# A nanobody against the bacterial toxin HicA

Target, HicA: MRDADKILEQMRREPANVRFADLYKICEAYFGTPRQRGSSHAVFKTPWPGDPRINIQADKGKAKAYQVRQVLLALDKLERMHRER

Starting nanobody: QVQLVESGGGLVQAGDSLRLACAASGIDGHILAMGWFRQAPGKEREYIARIGFISGTTYYADSVKGRYTISRDNAKNTAYLQMNSLKPEDTANYYCAAYILSLVGGEPTYSAYWGQGTQVTVSS

Computed backbone of the complex, before any changes:
Amino acid sequence: MRDADKILEQMRREPANVRFADLYKICEAYFGTPRQRGSSHAVFKTPWPGDPRINIQADKGKAKAYQVRQVLLALDKLERMHRER
Amino acid sequence: QVQLVESGGGLVQAGDSLRLACAASGIDGHILAMGWFRQAPGKEREYIARIGFISGTTYYADSVKGRYTISRDNAKNTAYLQMNSLKPEDTANYYCAAYILSLVGGEPTYSAYWGQGTQVTVSS
């Protein structure tokens, strides 16, 4: 809880200053084991078709800012998946 | 295994306030969102408020906007619904709902859970 909350706060406040390992932890915690991964990238499944997709890449140990923002959009969509009927 | 325990209902007069709580137990994963529906006798169920547990983003039905406030305490796996300026037409059974993520062998499962309901009665 505290670690994930701290990473999420960093992602919102400074998306250009997020460690790739931290972004990976968030993606794994909410979307499970990645469908593809290498030393500097990972692709995660989502429970929806299409966008936003979860593709993250490292640049000198940091995550790319636009991908951090895409993950935040995906998390927002995830918490809204349970719609009122 | 997962249980939602609702509290805070009762009988009040028009203009009064009540605060509902919904505490989740048996969680092996993450709460994604919690919210409330209500159902008055002879009416369809109405989804009235929701809060995301990741972002804190809220939703309110037009019928309760400005009078109800939803909040959360992630550490206690609890959401609260503050209901102000209550009207007789707010009389209903209020049901908590939660959307919860579990991981099994690295595979996510997303499930909805419901409380048993708590009665709110607002007299004239």
């Amino acid at each position: 809880m505290r670690d994930a909350d701290k990473i999420l706060e960093q992602m919102r406040r400074e998306p250009a200053n997020v460690r790739f390992a931290d972004l990976y932890k968030i993606c794994e915690a909410y979307f499970g084991t990645p469908r593809q991964r290498g030393s500097s990238h990972a692709v995660f499944k989502t429970p929806w078709p299409g966008d936003p997709r979860i593709n993250i890449q490292a640049d000198k140990g940091k995550a790319k800012a636009y991908q951090v923002r895409q993950v935040l959009l995906a998390l927002d969509k995830l918490e809204r998946m349970h719609r009122e009927r | 295994q997962v249980q939602l325990v609702e509290s805070g209902g009762g009988l009040v007069q028009a203009g009064d306030s009540l605060r509902l709580a919904c505490a989740a137990s048996g969680i092996d994963g993450h709460i994604l969102a919690m919210g409330w529906f209500r159902q008055a006798p002879g009416k369809e169920r109405e989804y009235i408020a929701r809060i995301g547990f990741i972002s804190g983003t809220t939703y309110y039905a037009d019928s309760v906007k400005g009078r109800y406030t939803i909040s959360r305490d992630n550490a206690k796996n609890t959401a609260y619904l503050q209901m102000n300026s209550l009207k007789p037409e707010d009389t209903a059974n209020y049901y908590c709902a939660a959307y919860i993520l579990s991981l099994v062998g690295g595979e996510p499962t997303y499930s909805a859970y419901w409380g048993q309901g708590t009665q709110v009665t607002v007299s004239s």

The site is largely helical. The nanobody's CDR1 rests on HicA Tyr30 and Leu78, CDR2 hydrogen-bonds to HicA Arg12 and Glu79, and CDR3 reaches from HicA Tyr30 and Thr33 across to Met81 and His82. Numbering is sequential along each chain rather than by an antibody scheme, and residues are the nanobody's unless marked as HicA's.

All structures and binding effects here are model predictions, not measurements. Each trial modifies the incumbent, the best design so far.

## CDR2 and CDR3 across the site

Trial 1, Y99L, replaces a tyrosine lying against HicA Met81 and His82. The predicted effect is neutral, and the starting design stays. Leucine keeps both contacts, suggesting that they need no aromatic ring.

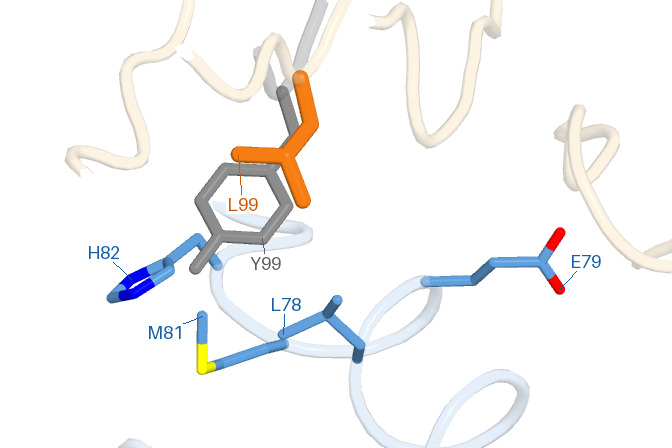
Y99L beside HicA Met81 and His82, with the old side chain gray, the new one orange and target residues blue. Here and below, any dashes link polar atoms that lie close in one sampled model; the discussion ignores those that don't recur across predictions.

Trial 2 is F53Q/G106S/Y110W. Phe53 has a backbone hydrogen bond to HicA Glu79, and Gly106 pairs with the backbone of HicA Thr33. Tyr110 bonds to the HicA Tyr30 backbone and lies against Pro47 and Leu78. The result is a large predicted loss. Gln53 keeps its bond, but the other two bonds disappear, and tryptophan's added packing apparently cannot compensate.

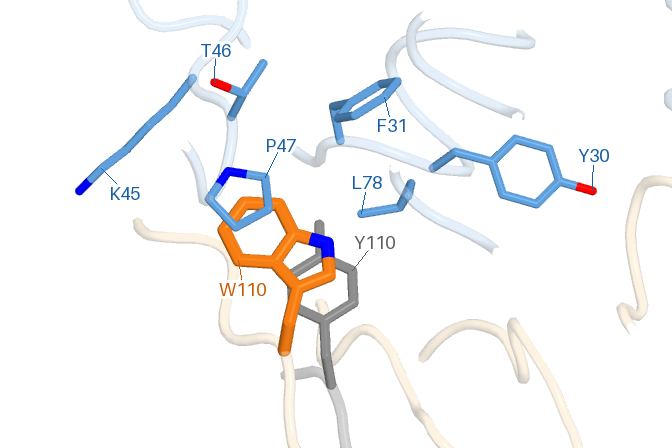
Y110W among HicA Tyr30, Phe31, Pro47 and Leu78.

In trial 3, L32Y/G52Y/S55H, the original leucine touches HicA Tyr30 and Leu78, the glycine grazes HicA Glu79, and the serine hydrogen-bonds to that glutamate. The set is computed to be strongly unfavorable. No reliable binding arrangement emerges, perhaps because three added rings crowd the helix.

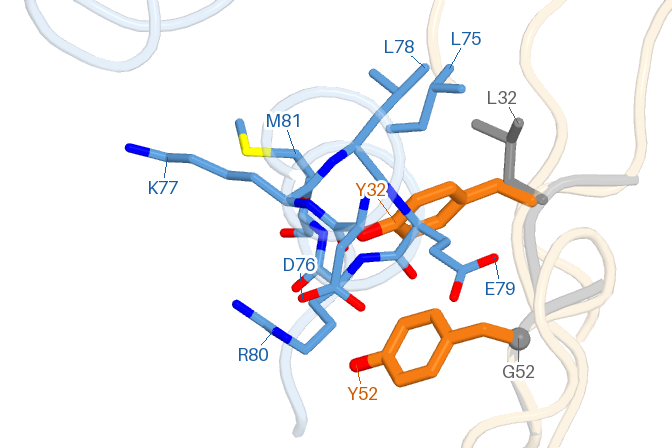
L32Y and G52Y, overlaid on the incumbent's pose, near HicA Leu78 and Glu79.

Trial 4, T57N, changes a CDR2 residue with no consistent target contact. By the model, binding is about as likely as before, and the incumbent stands. Asparagine only brushes HicA Asp76, so the position seems peripheral.

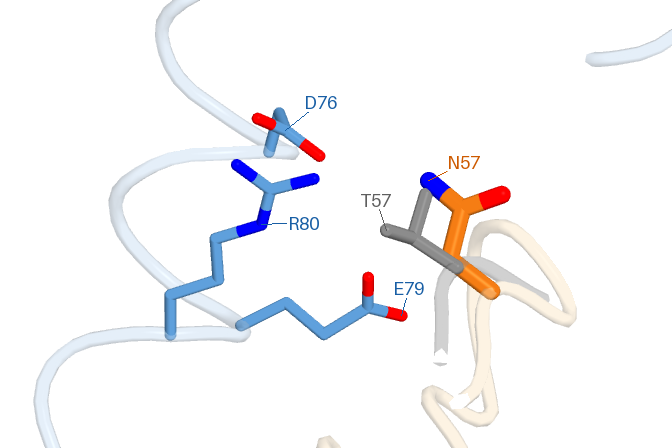
T57N near HicA Asp76.

Trial 5, F53Y/Y99S/L101F, alters residues contacting HicA Glu79, HicA Met81 and His82, and HicA Tyr30, respectively. A large loss is predicted. Ser99 trades packing for a hydrogen bond to the HicA His82 backbone, and the nanobody shifts, losing the Gly106 and Tyr110 bonds and Pro108's contact with HicA Phe31. That displacement may explain the loss.

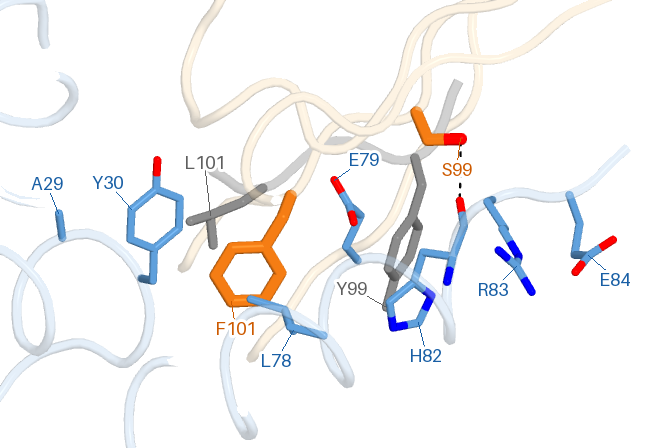
Y99S and L101F with HicA Tyr30 and His82.

## The surface around HicA Tyr30

Trial 6, L101S, shortens a side chain resting on HicA Tyr30. This is a predicted gain and becomes the incumbent. Serine hardly reaches the ring, so added contact is not the explanation; leucine may have fitted awkwardly.

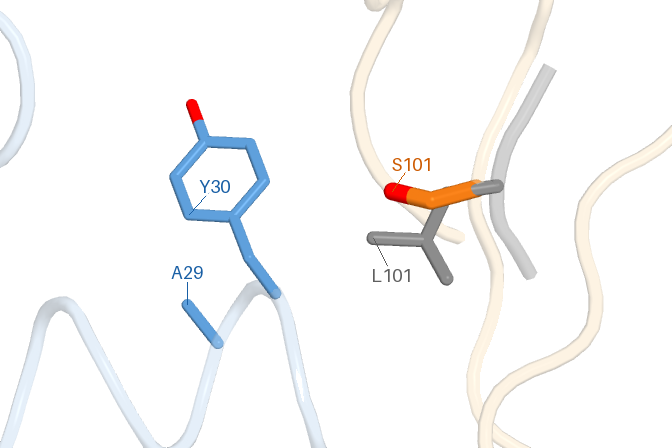
L101S beside HicA Ala29 and Tyr30.

Trial 7, H30S/G106N, changes a histidine against HicA Tyr30 and the glycine paired with HicA Thr33. The variant is less likely to bind, by the model. Both contacts survive, leaving the cause unclear, though asparagine may tolerate the loop's shape less well than glycine.

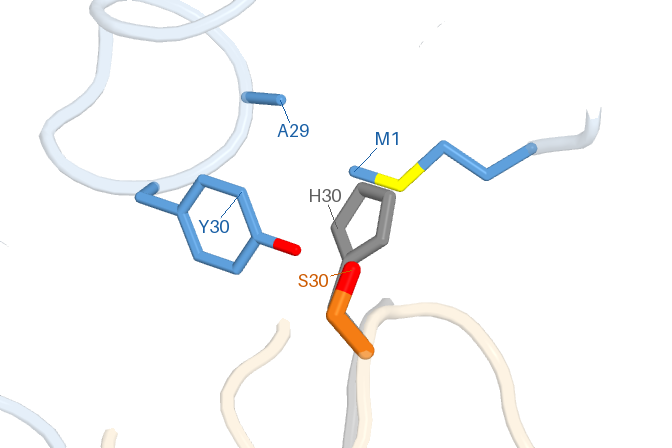
H30S near HicA Ala29 and Tyr30.

Trial 8, L32H/Y110L, replaces two residues that both contact HicA Tyr30 and Leu78. The pair is computed to be highly unfavorable. The model cannot place the nanobody reliably, plausibly because one nonpolar patch loses two established partners.

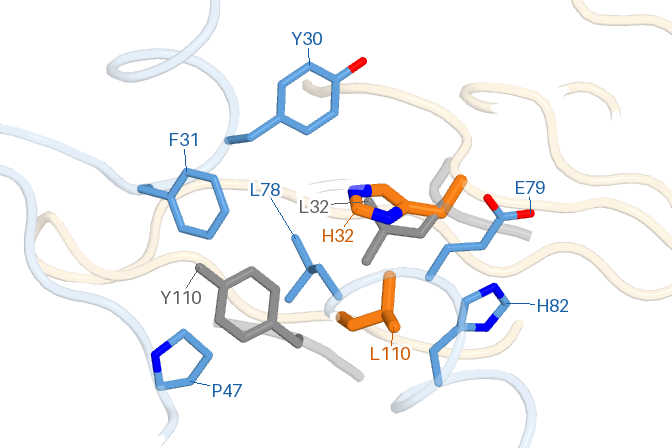
L32H and Y110L, overlaid near HicA Tyr30, Pro47 and Leu78.

## CDR1 and CDR3 along the HicA Leu78 helix

Trial 9 is A33P/T109I/Y110F. Ala33 skims HicA Glu79, Thr109 has no regular partner, and Tyr110 bonds to the HicA Tyr30 backbone. A loss is predicted. Pro33 meets HicA His82 and Arg83, but Phe110 has no hydroxyl to make the bond, and Arg50 approaches HicA Arg83. The missing bond and the like charges could both contribute.

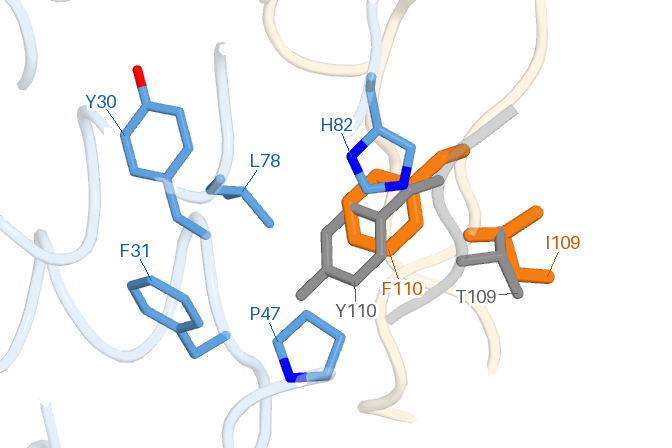
Y110F and T109I with HicA Tyr30, Leu78 and His82.

Trial 10, L32I/Y99L, changes the leucine on HicA Tyr30 and Leu78 and the tyrosine on HicA Met81 and His82. It is computed to be favorable, and both substitutions are carried forward. Ile32 adds HicA Glu79 and Leu99 adds HicA Arg85, while Ala33, Gly35 and framework Tyr47 engage HicA His82. The helix appears to seat more closely. Y99L alone was neutral in an earlier background, which points toward Ile32 or the pairing without separating them.

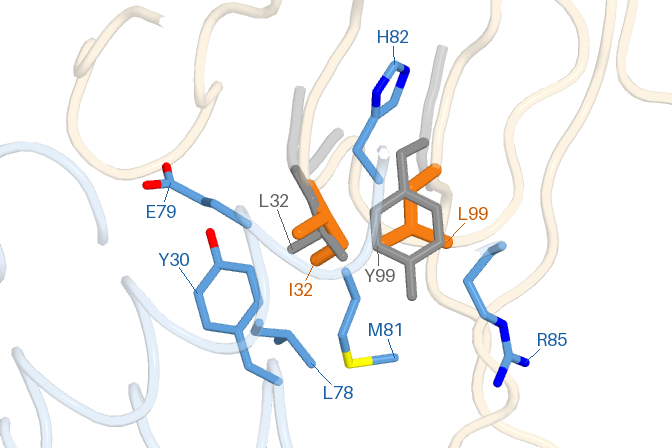
Y99L and L32I along HicA Leu78, Glu79, Met81, His82 and Arg85.

Trial 11, G52S/A98L, enlarges residues that only graze HicA Glu79 and His82, respectively. The model makes binding much less likely. Ser52 contacts HicA Glu79 and Arg50 forms a salt bridge with it, yet Ala33 and Gly35 release HicA His82. Extra bulk may disturb the helix's seating.

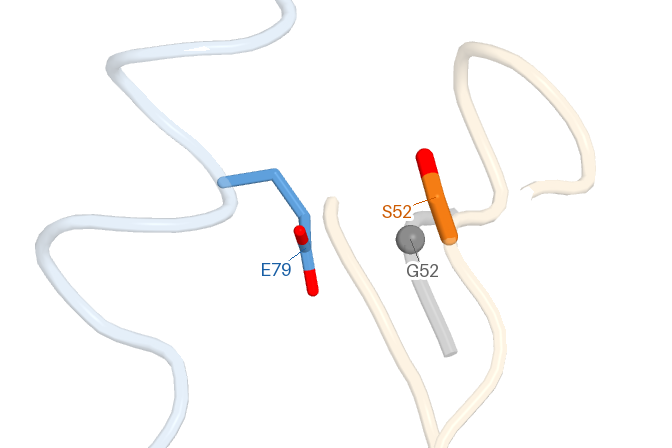
G52S beside HicA Glu79.

Trial 12 is H30L/I31L/S101V. His30 lies on HicA Ala29 and Tyr30, while the other two have no stable target contact. The predicted gain makes this the incumbent. Leu30 keeps both contacts, Leu31 makes none, and Val101 reaches HicA Tyr30, although Glu107 loses a salt bridge to HicA Lys45. Compact nonpolar packing around the ring is a plausible reason, but no substitution is isolated.

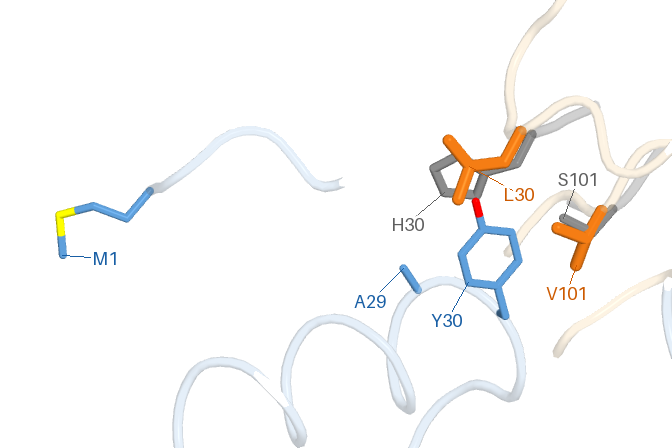
H30L and S101V around HicA Ala29 and Tyr30.

Trial 13, V101I/Y110W, enlarges the valine on HicA Tyr30 and the tyrosine now spanning HicA Tyr30, Pro47, Leu78, Met81 and Arg85. A large predicted loss follows. Ile101 keeps its contact and Trp110 bonds to the HicA Tyr30 backbone, but position 110 loses HicA Met81 and Arg85, and Leu99 also loses the latter. Tryptophan's shape may suit this space poorly.

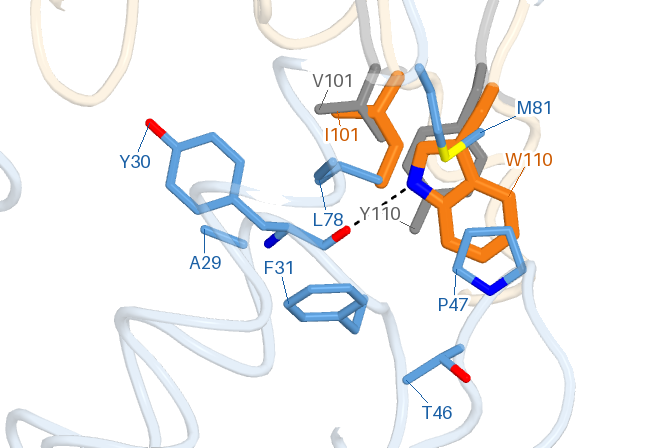
Y110W and V101I with HicA Tyr30, Phe31, Leu78 and Met81.

## The seat for HicA Glu79 and His82

Trial 14 is A33L/G52F/F53E. All three original residues adjoin HicA Glu79, and Ala33 also touches HicA His82. The combination is computed to be strongly unfavorable. Phe52 meets HicA Glu79 and Arg83, but Leu33 loses contact, the backbone bonds from positions 35 and 53 vanish, and Glu53 sits near HicA Asp5. Crowding and charge repulsion are both plausible causes.

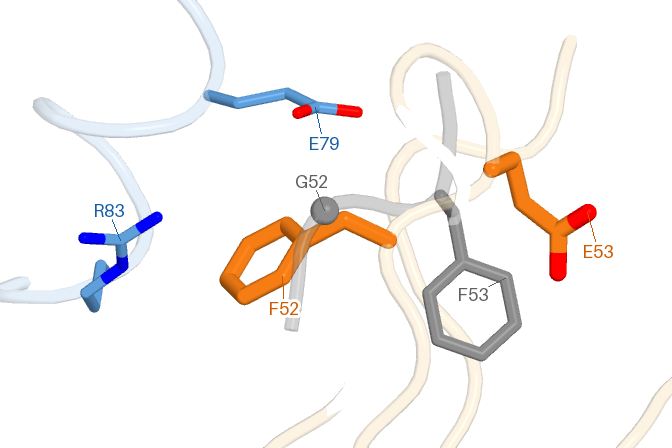
G52F and F53E with HicA Glu79 and Arg83.

Trial 15, L99Y/P108A/Y110F, alters the leucine on HicA Met81, His82 and Arg85, the proline on HicA Phe31, and the tyrosine bonded to HicA Tyr30 and Arg85. Binding becomes far less likely, by the model. Ala108 still touches HicA Phe31, but Tyr99 retains only HicA His82, and Phe110 makes neither bond. Ala33 and Gly35 also release HicA His82, suggesting a looser fit overall.

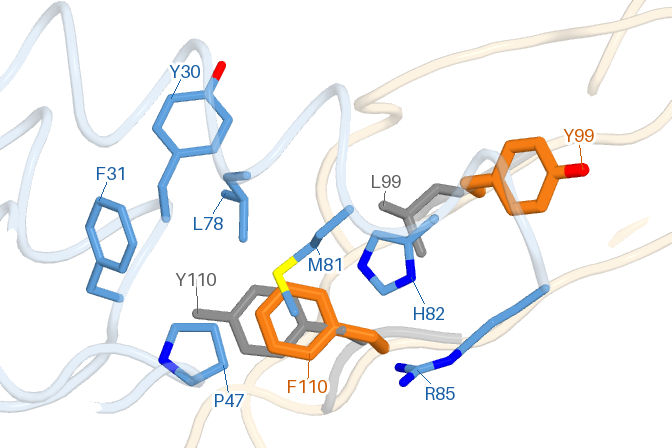
Y110F and L99Y near HicA Tyr30, Met81, His82 and Arg85.

Trial 16, I32L/P108S, replaces the isoleucine on HicA Leu78 and Glu79 and the proline on HicA Phe31. The predicted loss is large. Ser108 keeps its contact, while Leu32 exchanges HicA Glu79 for Tyr30. The interactions with HicA His82 gained in trial 10 disappear, consistent with a role for Ile32, though losing proline's rigidity could also matter.

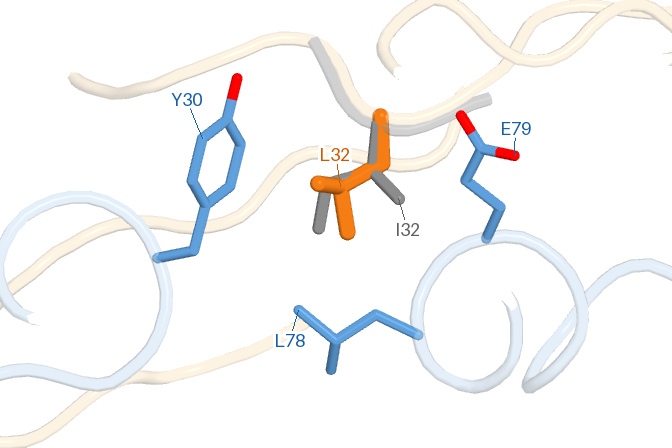
I32L beside HicA Tyr30, Leu78 and Glu79.

Trial 17, L99G/P108Y, changes the leucine against HicA Met81, His82 and Arg85 and the proline against HicA Phe31. It is computed to be very unfavorable. No dependable complex is predicted; glycine may leave a gap while tyrosine crowds the opposite edge.

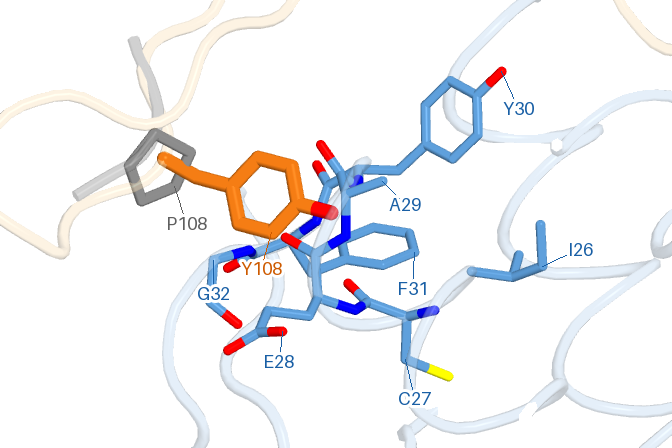
P108Y, overlaid on the incumbent's pose, near HicA Tyr30, Phe31 and Gly32.

Trial 18, M34Y, replaces a methionine in marginal contact with HicA His82. The outcome is a predicted loss. Tyrosine is equally marginal, while Phe37 gains packing on HicA His82 and Tyr47 and Arg50 lose it. Position 34 usually faces the nanobody's core, so the effect may be indirect.

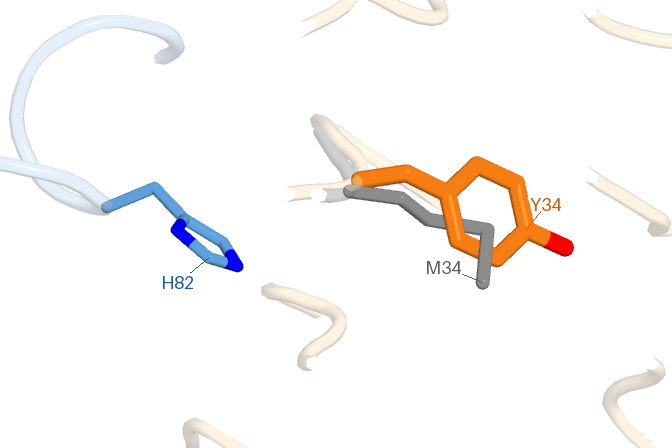
M34Y near HicA His82.

## The resulting interface

The best design comes from trial 12 and carries H30L/I31L/L32I/Y99L/L101V. It has a confidently modelled interface and is predicted to be far more likely to bind than the start.

Final nanobody: QVQLVESGGGLVQAGDSLRLACAASGIDGLLIAMGWFRQAPGKEREYIARIGFISGTTYYADSVKGRYTISRDNAKNTAYLQMNSLKPEDTANYYCAALIVSLVGGEPTYSAYWGQGTQVTVSS

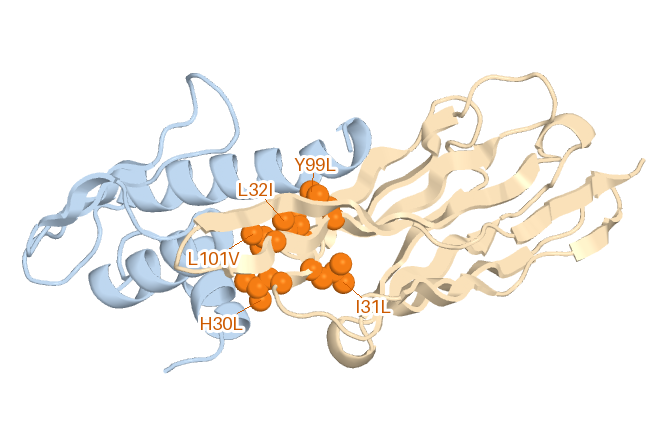
The final complex, with HicA pale blue, the nanobody pale orange and side chains differing from the start as orange spheres.

The predictions favor aliphatic side chains on HicA's nonpolar surfaces: Leu30 and Val101 on HicA Tyr30, Ile32 on HicA Leu78 and Glu79, and Leu99 on HicA Met81, His82 and Arg85. At position 101, serine also outperforms leucine. HicA His82 is held by Ala33, Tyr47 and backbone bonds from Gly35 and Ala97.

They also favor keeping the CDR2 hydrogen bonds from Phe53, Ile54 and Ser55 to HicA Glu79, Ile54's nonpolar packing, Gly106 against HicA Thr33, and Pro108 on HicA Phe31. Tyr110 supplies both a ring and a hydroxyl, and every variant replacing it is a predicted loss, although always alongside other substitutions.

With the same caveat, the model disfavors enlarging Ala33 or Gly52, rings at position 32, very small residues at 99, replacing Pro108, and an acid at 53. Tyrosine at 34 is unfavorable even alone. A new salt bridge or extra packing does not rescue variants that loosen the predicted hold on HicA His82.